# Case study: a minibinder for a mycobacterial WXG100 protein

The target is a WXG100 family type VII secretion target from Mycobacteriaceae.

Target sequence: MGTGSDDAYTVDLDALDSLIDHMARFTRATDTNVDNIEAFVASMPWQGATEQAHKHWQAQWRSGVEDLQDGLRKIREGAKTAHENYSSAIKANLKMWEQ

Starting binder: MSEEEKKEKAEKKEKKKRKKKEIIEQIEDNIDDLEELIKLATKRGIKIRKGAYKLLDPLKKYLEVLKED

Folding the sequences together gives this model.
Amino acid sequence: MGTGSDDAYTVDLDALDSLIDHMARFTRATDTNVDNIEAFVASMPWQGATEQAHKHWQAQWRSGVEDLQDGLRKIREGAKTAHENYSSAIKANLKMWEQ
Amino acid sequence: MSEEEKKEKAEKKEKKKRKKKEIIEQIEDNIDDLEELIKLATKRGIKIRKGAYKLLDPLKKYLEVLKED
């Protein structure tokens, strides 16, 4: 058990920030991978149904990335609110302990 | 067929093979990273499963297609 709630709360915020950073990096890497794969497929002598299969999967990947980006925006807004609330709670606790 | 044409043809085939292997490794790394993200978000109660699975399932399916090709 920690020495106080401040330590536990700080650890949670750091973990949340790390997850947000990881999601952002993953989204950028996925965009790059889709571009690389599209270029690779375009360099091959694919035609007809095989080319359509590749385009289908590429569209699914881009749709999934868009949904993750929407989720990331919502999580970042929540993290900003959590950071603001945490800062206020720390100041109130410090003032109480000064007594 | 000339020796230069044979060499050029073999070099093109080998370069294409190496590029495919690089793409497979990129997709495998992308899958591993996404699965770790899902675990971390689930542990924190953050809801990303819908979007994450919309990406994870197609990645795994495409990887199978590439490996069989």

All structures and changes in binding described here are computational predictions, not measurements.

## Round 1: N30E

N30, in the binder's first helix, rests against target F26 and hydrogen-bonds to target T30. N30E is a better predicted binder and becomes the parent sequence. The glutamate gives up F26 but packs against and hydrogen-bonds to both T30 and N33 of the target. Its longer reach and charged tip probably help it bridge these polar side chains.

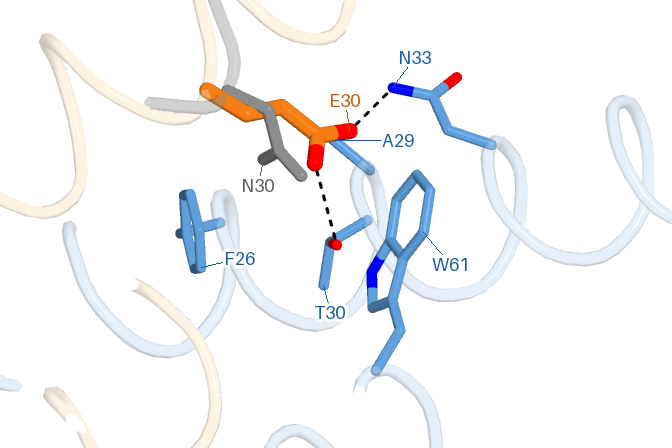
N30E near target F26, T30 and N33, with the old side chain gray, the new one orange and target residues blue. These views use one predicted model apiece and draw its polar contacts as dashes; the text follows the consensus of the predictions, so the two can differ.

## Round 2: Y62R

Y62, in the second helix, touches target I37, H54, W57, Q58 and W61, hydrogen-bonding to H54 and Q58. Replacing it with arginine is predicted to be deleterious. R62 keeps both hydrogen-bond partners but loses target W61, suggesting that this largely aromatic site needs a ring as well as a polar tip.

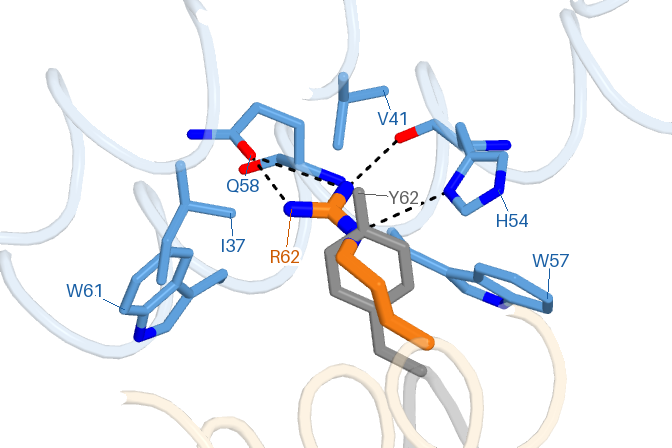
Y62R among target H54, W57, Q58 and W61.

## Round 3: K61L

Binder K61 lies against target W57. With leucine there, the design is a poorer predicted binder. L61 still meets W57, while several contacts shift elsewhere, so the local packing offers no clear explanation.

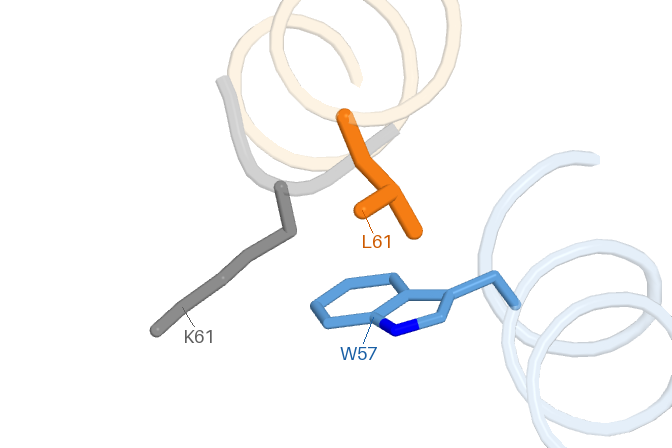
K61L beside target W57.

## Round 4: K19L and L34F

In the first helix, K19 touches target F40 and L34 touches target F26. Together, K19L and L34F are predicted to be deleterious. Both contacts survive and F34 also reaches target L68, but binder I27 loses target W61. The larger ring may disturb neighboring packing, although either substitution could be responsible.

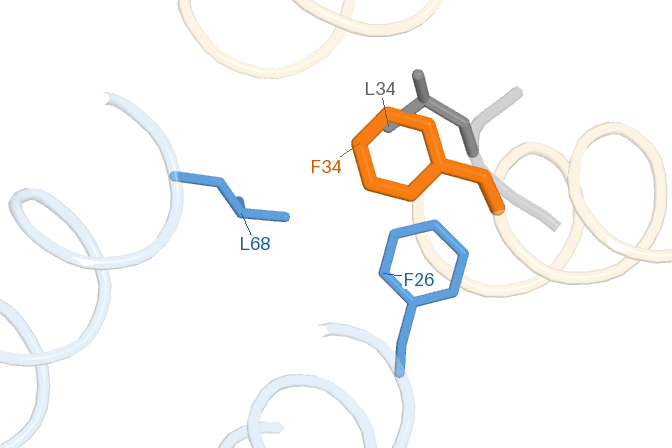
L34F with target F26 and L68.

## Round 5: D69Q

The binder's C-terminal D69 sits against target W46. D69Q yields a poorer predicted binder. The glutamine finds no lasting partner, and binder Y62 loses target I37. Aspartate may help settle the end of the chain against the target.

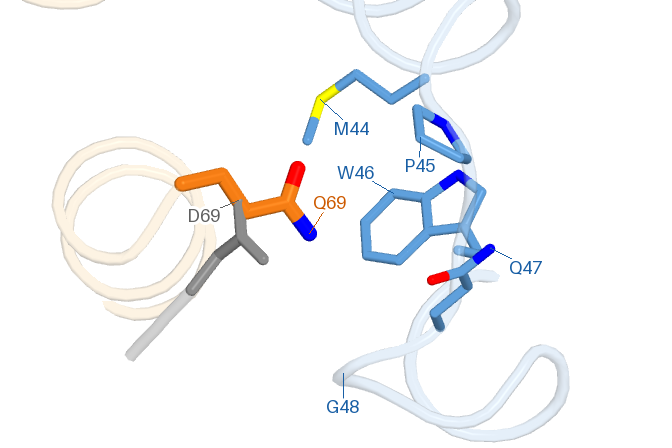
D69Q near target P45, W46 and Q47.

## Round 6: R44A and L59I

R44, late in the first helix, contacts target A15, and L59, in the second, contacts target W61. The prediction for R44A with L59I is deleterious. Both new residues retain those partners, but binder D33 loses its hydrogen bond to target H22 and binder I48 leaves target M23. These indirect losses may matter, but cannot be assigned to one substitution.

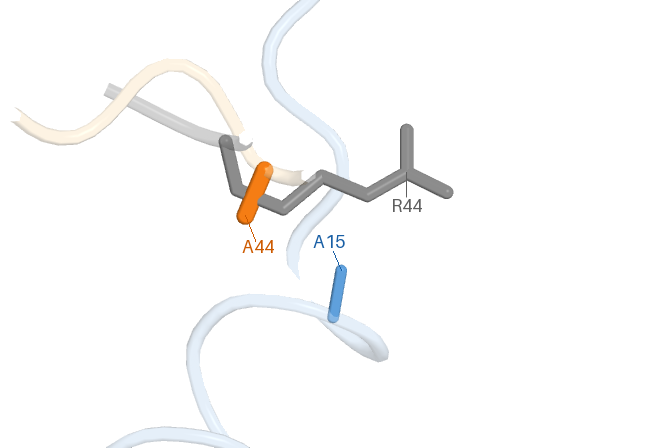
R44A beside target A15, with the old binder laid onto the new pose.

## Round 7: R44A and K61D

R44A, beside target A15, is now paired with K61D, beside target W57. This design is a poorer predicted binder than the parent sequence. The direct contacts persist, but binder loop residues I46 and I48 release target L19 and M23. Both R44A designs lose the I48 contact, hinting that arginine supports the loop, though R44A is never tested alone.

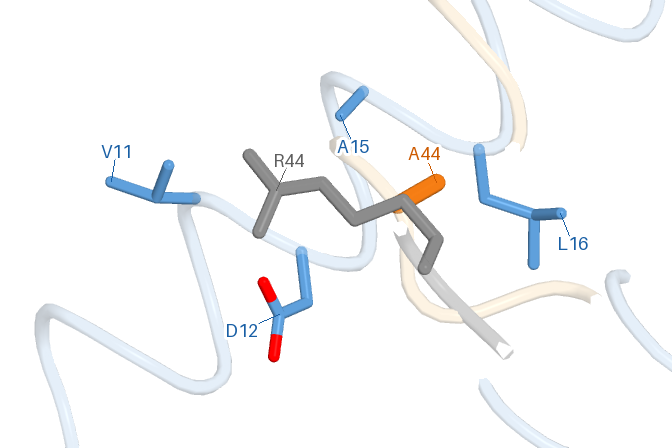
R44A near target D12, A15 and L16.

## Round 8: E36D and L66K

Binder E36 only grazes target H22, and binder L66 only grazes target H54. E36D with L66K is predicted to be strongly deleterious. No reliable bound arrangement emerges, and such marginal original contacts do not explain so large an effect.

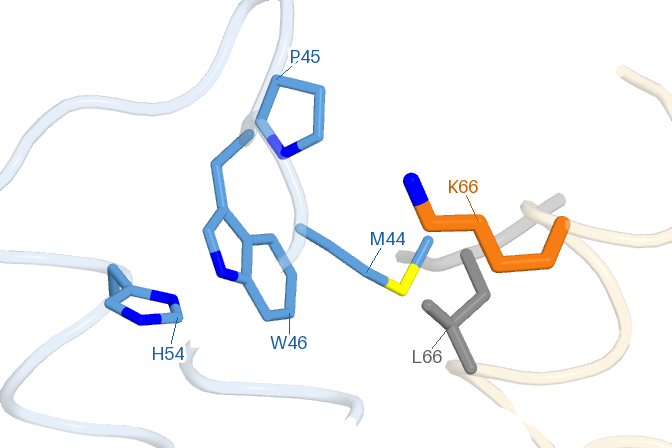
L66K near target M44, W46 and H54.

## Round 9: E30R and L37R

Binder E30 bridges target T30 and N33, while binder L37 nestles against target H22, M23 and F26. Changing both to arginine gives a much poorer predicted binder. The complex cannot be modelled with confidence. Reversing one charge and placing another on a largely nonpolar patch could each be costly.

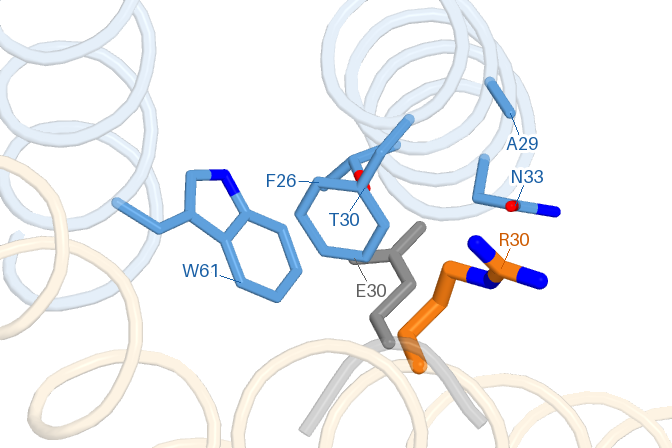
E30R near target F26, T30 and N33.

## Round 10: E30Q

E30Q removes the charge from the binder side chain that bonds to target T30 and N33. It is predicted to be deleterious. Q30 touches target F26 and bonds to T30 but misses N33, much as the original asparagine did. Since glutamine matches glutamate in length, the carboxylate itself appears to matter.

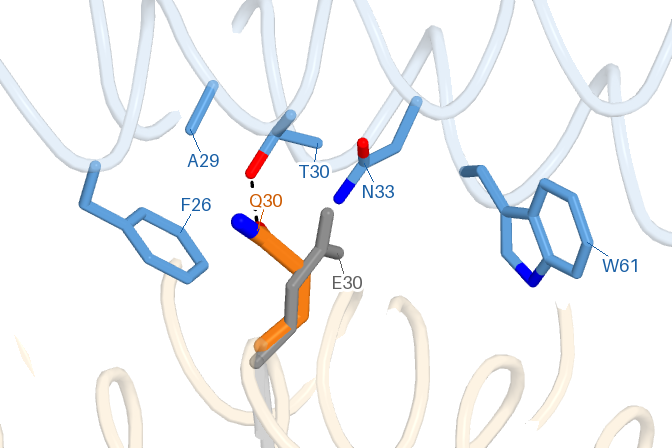
E30Q with target F26, T30 and N33.

## Round 11: L37Y

Tyrosine replaces binder L37, which contacts target H22, M23 and F26. The result is a poorer predicted binder. Y37 trades target F26 for L19, and binder E30 loses its hydrogen bond to target T30. The ring may be too bulky to sit where leucine does.

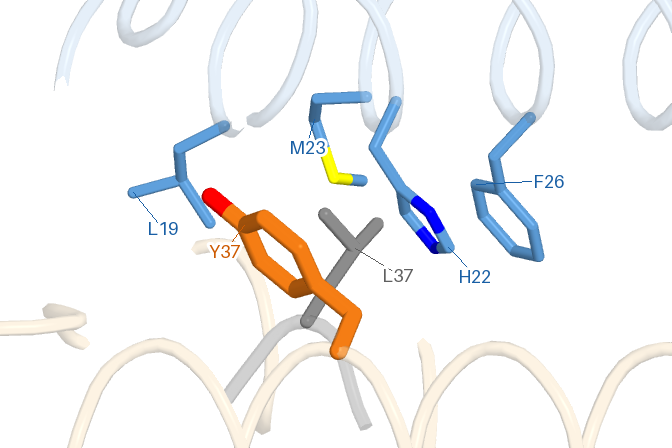
L37Y among target L19, H22, M23 and F26.

## Round 12: L55Y

L55, in the second helix, fits against target F26, W61, G64 and V65. Tyrosine here is predicted to be deleterious. Y55 adds target T30 and L68 and a hydrogen bond to W61, yet binder I27 loses target W61 and binder A41 loses target L19. Its bulk plausibly displaces the first helix, outweighing the local gains.

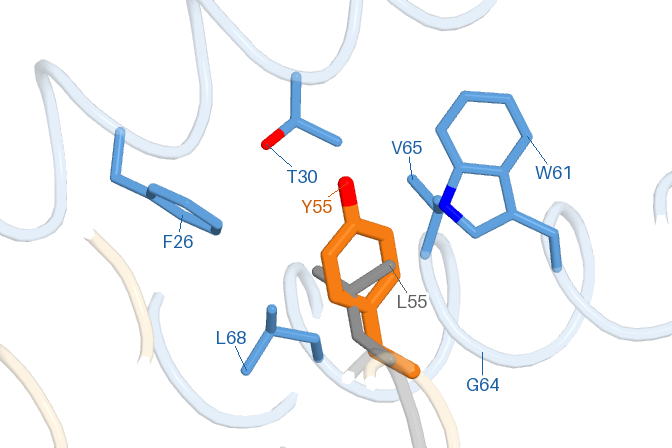
L55Y surrounded by target F26, T30, W61, G64, V65 and L68.

## Round 13: E30A and D69E

Binder E30 hydrogen-bonds to target T30 and N33, and binder D69 touches target W46. Combining E30A and D69E makes a poorer predicted binder. A30 merely brushes target F26 and N33, while E69 moves to target T50 and bonds to H54. Losing the polar bridge is a likely cost, consistent with E30Q, but D69E may contribute.

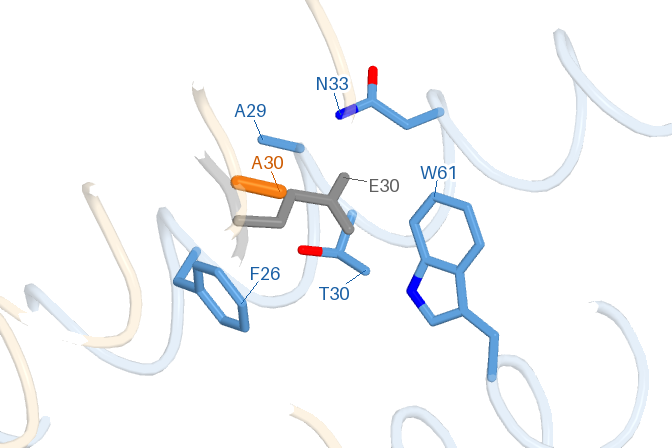
E30A near target F26, T30 and N33.

## Round 14: I23F

I23, in the first helix, lies against target I37 and F40. I23F is a much better predicted binder and becomes the parent sequence. The phenylalanine keeps both partners and extends to target N36. Binder K20 also gains target F40, and binder L66 picks up target I37 as binder I27 leaves it. A broad ring probably covers this hydrophobic patch more fully than isoleucine.

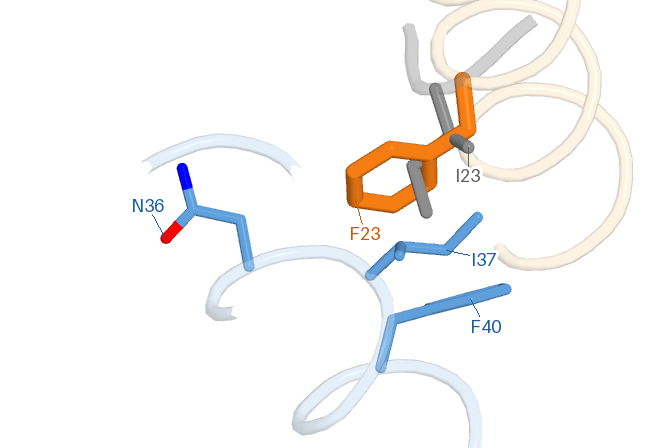
I23F against target N36, I37 and F40.

## Round 15: K16R and P58A

Binder K16 now touches target F40, and binder P58 touches target Q60 and W61. K16R with P58A is predicted to be beneficial, and both enter the parent sequence. The new residues keep the same partners, while binder K54 gains packing against target S63 and G64, and binder V65 against target A53. Removing proline may regularize the second helix, and arginine may suit the face of F40, but their contributions cannot be separated.

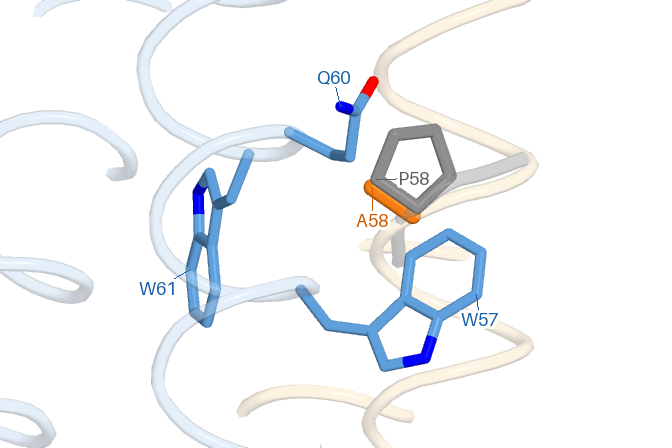
P58A near target W57, Q60 and W61.

## Round 16: K47P

K47, in the loop between the binder's helices, has no persistent target partner. K47P is predicted to be neutral and is not retained. Proline likewise makes no lasting contact. Binder A41 and I46 lose target L19, perhaps offset by small gains elsewhere.

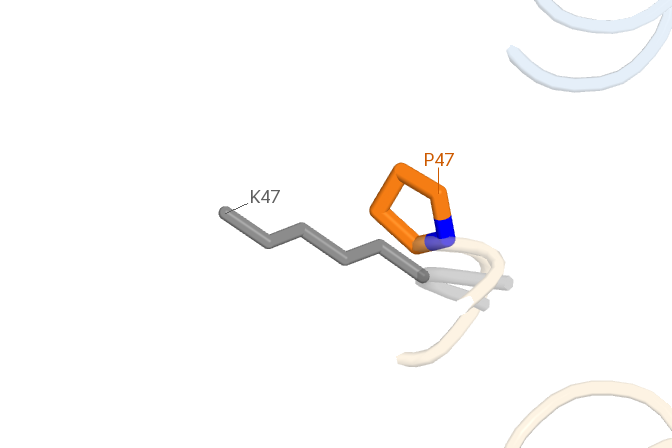
K47P, with no target residue close enough to be drawn.

## Round 17: L37I

L37I changes the branching of the binder residue facing target H22, M23 and F26. Predicted binding is essentially unchanged, and the parent sequence keeps leucine. Isoleucine retains all three partners, suggesting that this site accepts either aliphatic shape at this size.

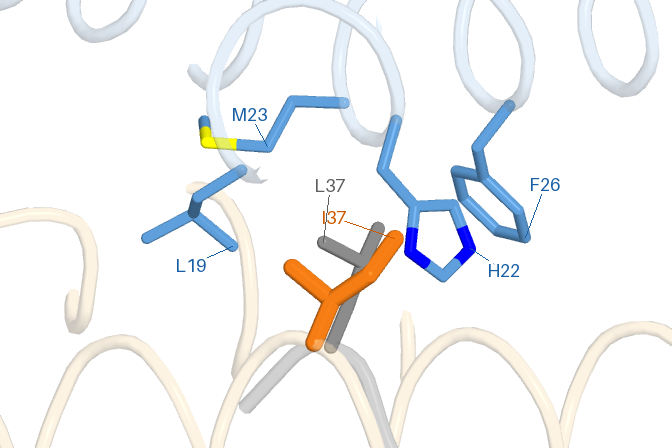
L37I among target L19, H22, M23 and F26.

## The resulting design

The best design, from round 15, carries K16R, I23F, N30E and P58A. It is a much better predicted binder than the starting sequence, and its interface is modelled with confidence.

Final binder: MSEEEKKEKAEKKEKRKRKKKEFIEQIEDEIDDLEELIKLATKRGIKIRKGAYKLLDALKKYLEVLKED

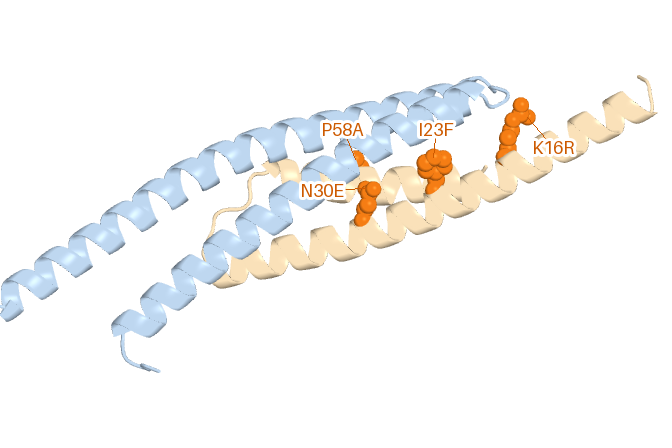
The final complex, with the target pale blue, the binder pale orange and the side chains that differ from the start as orange spheres.

## What this target wants from a binder

The predictions favor hydrophobic packing matched in size to each site. Binder position 23 benefits most from an aromatic ring over target I37 and F40. Position 37 prefers leucine or isoleucine against target H22, M23 and F26, and position 55 prefers leucine to tyrosine against target F26 and W61. Position 62 favors tyrosine, which combines packing on target W57 and W61 with hydrogen bonds to H54 and Q58.

Among polar positions, the predictions favor glutamate at binder position 30, bridging target T30 and N33, along with lysine at 61 and aspartate at 69. R16 and A58 are supported only as a pair. In the final model, binder K54 and R44 also form salt bridges with target D67 and D12.

The changes to avoid, on these predictions, are tyrosine at binder position 37 or 55, loss of the ring at 62 or the carboxylate at 30, and especially the pairs E30R with L37R and E36D with L66K. Extra contacts at one residue are no assurance of better predicted binding when its neighbors lose theirs.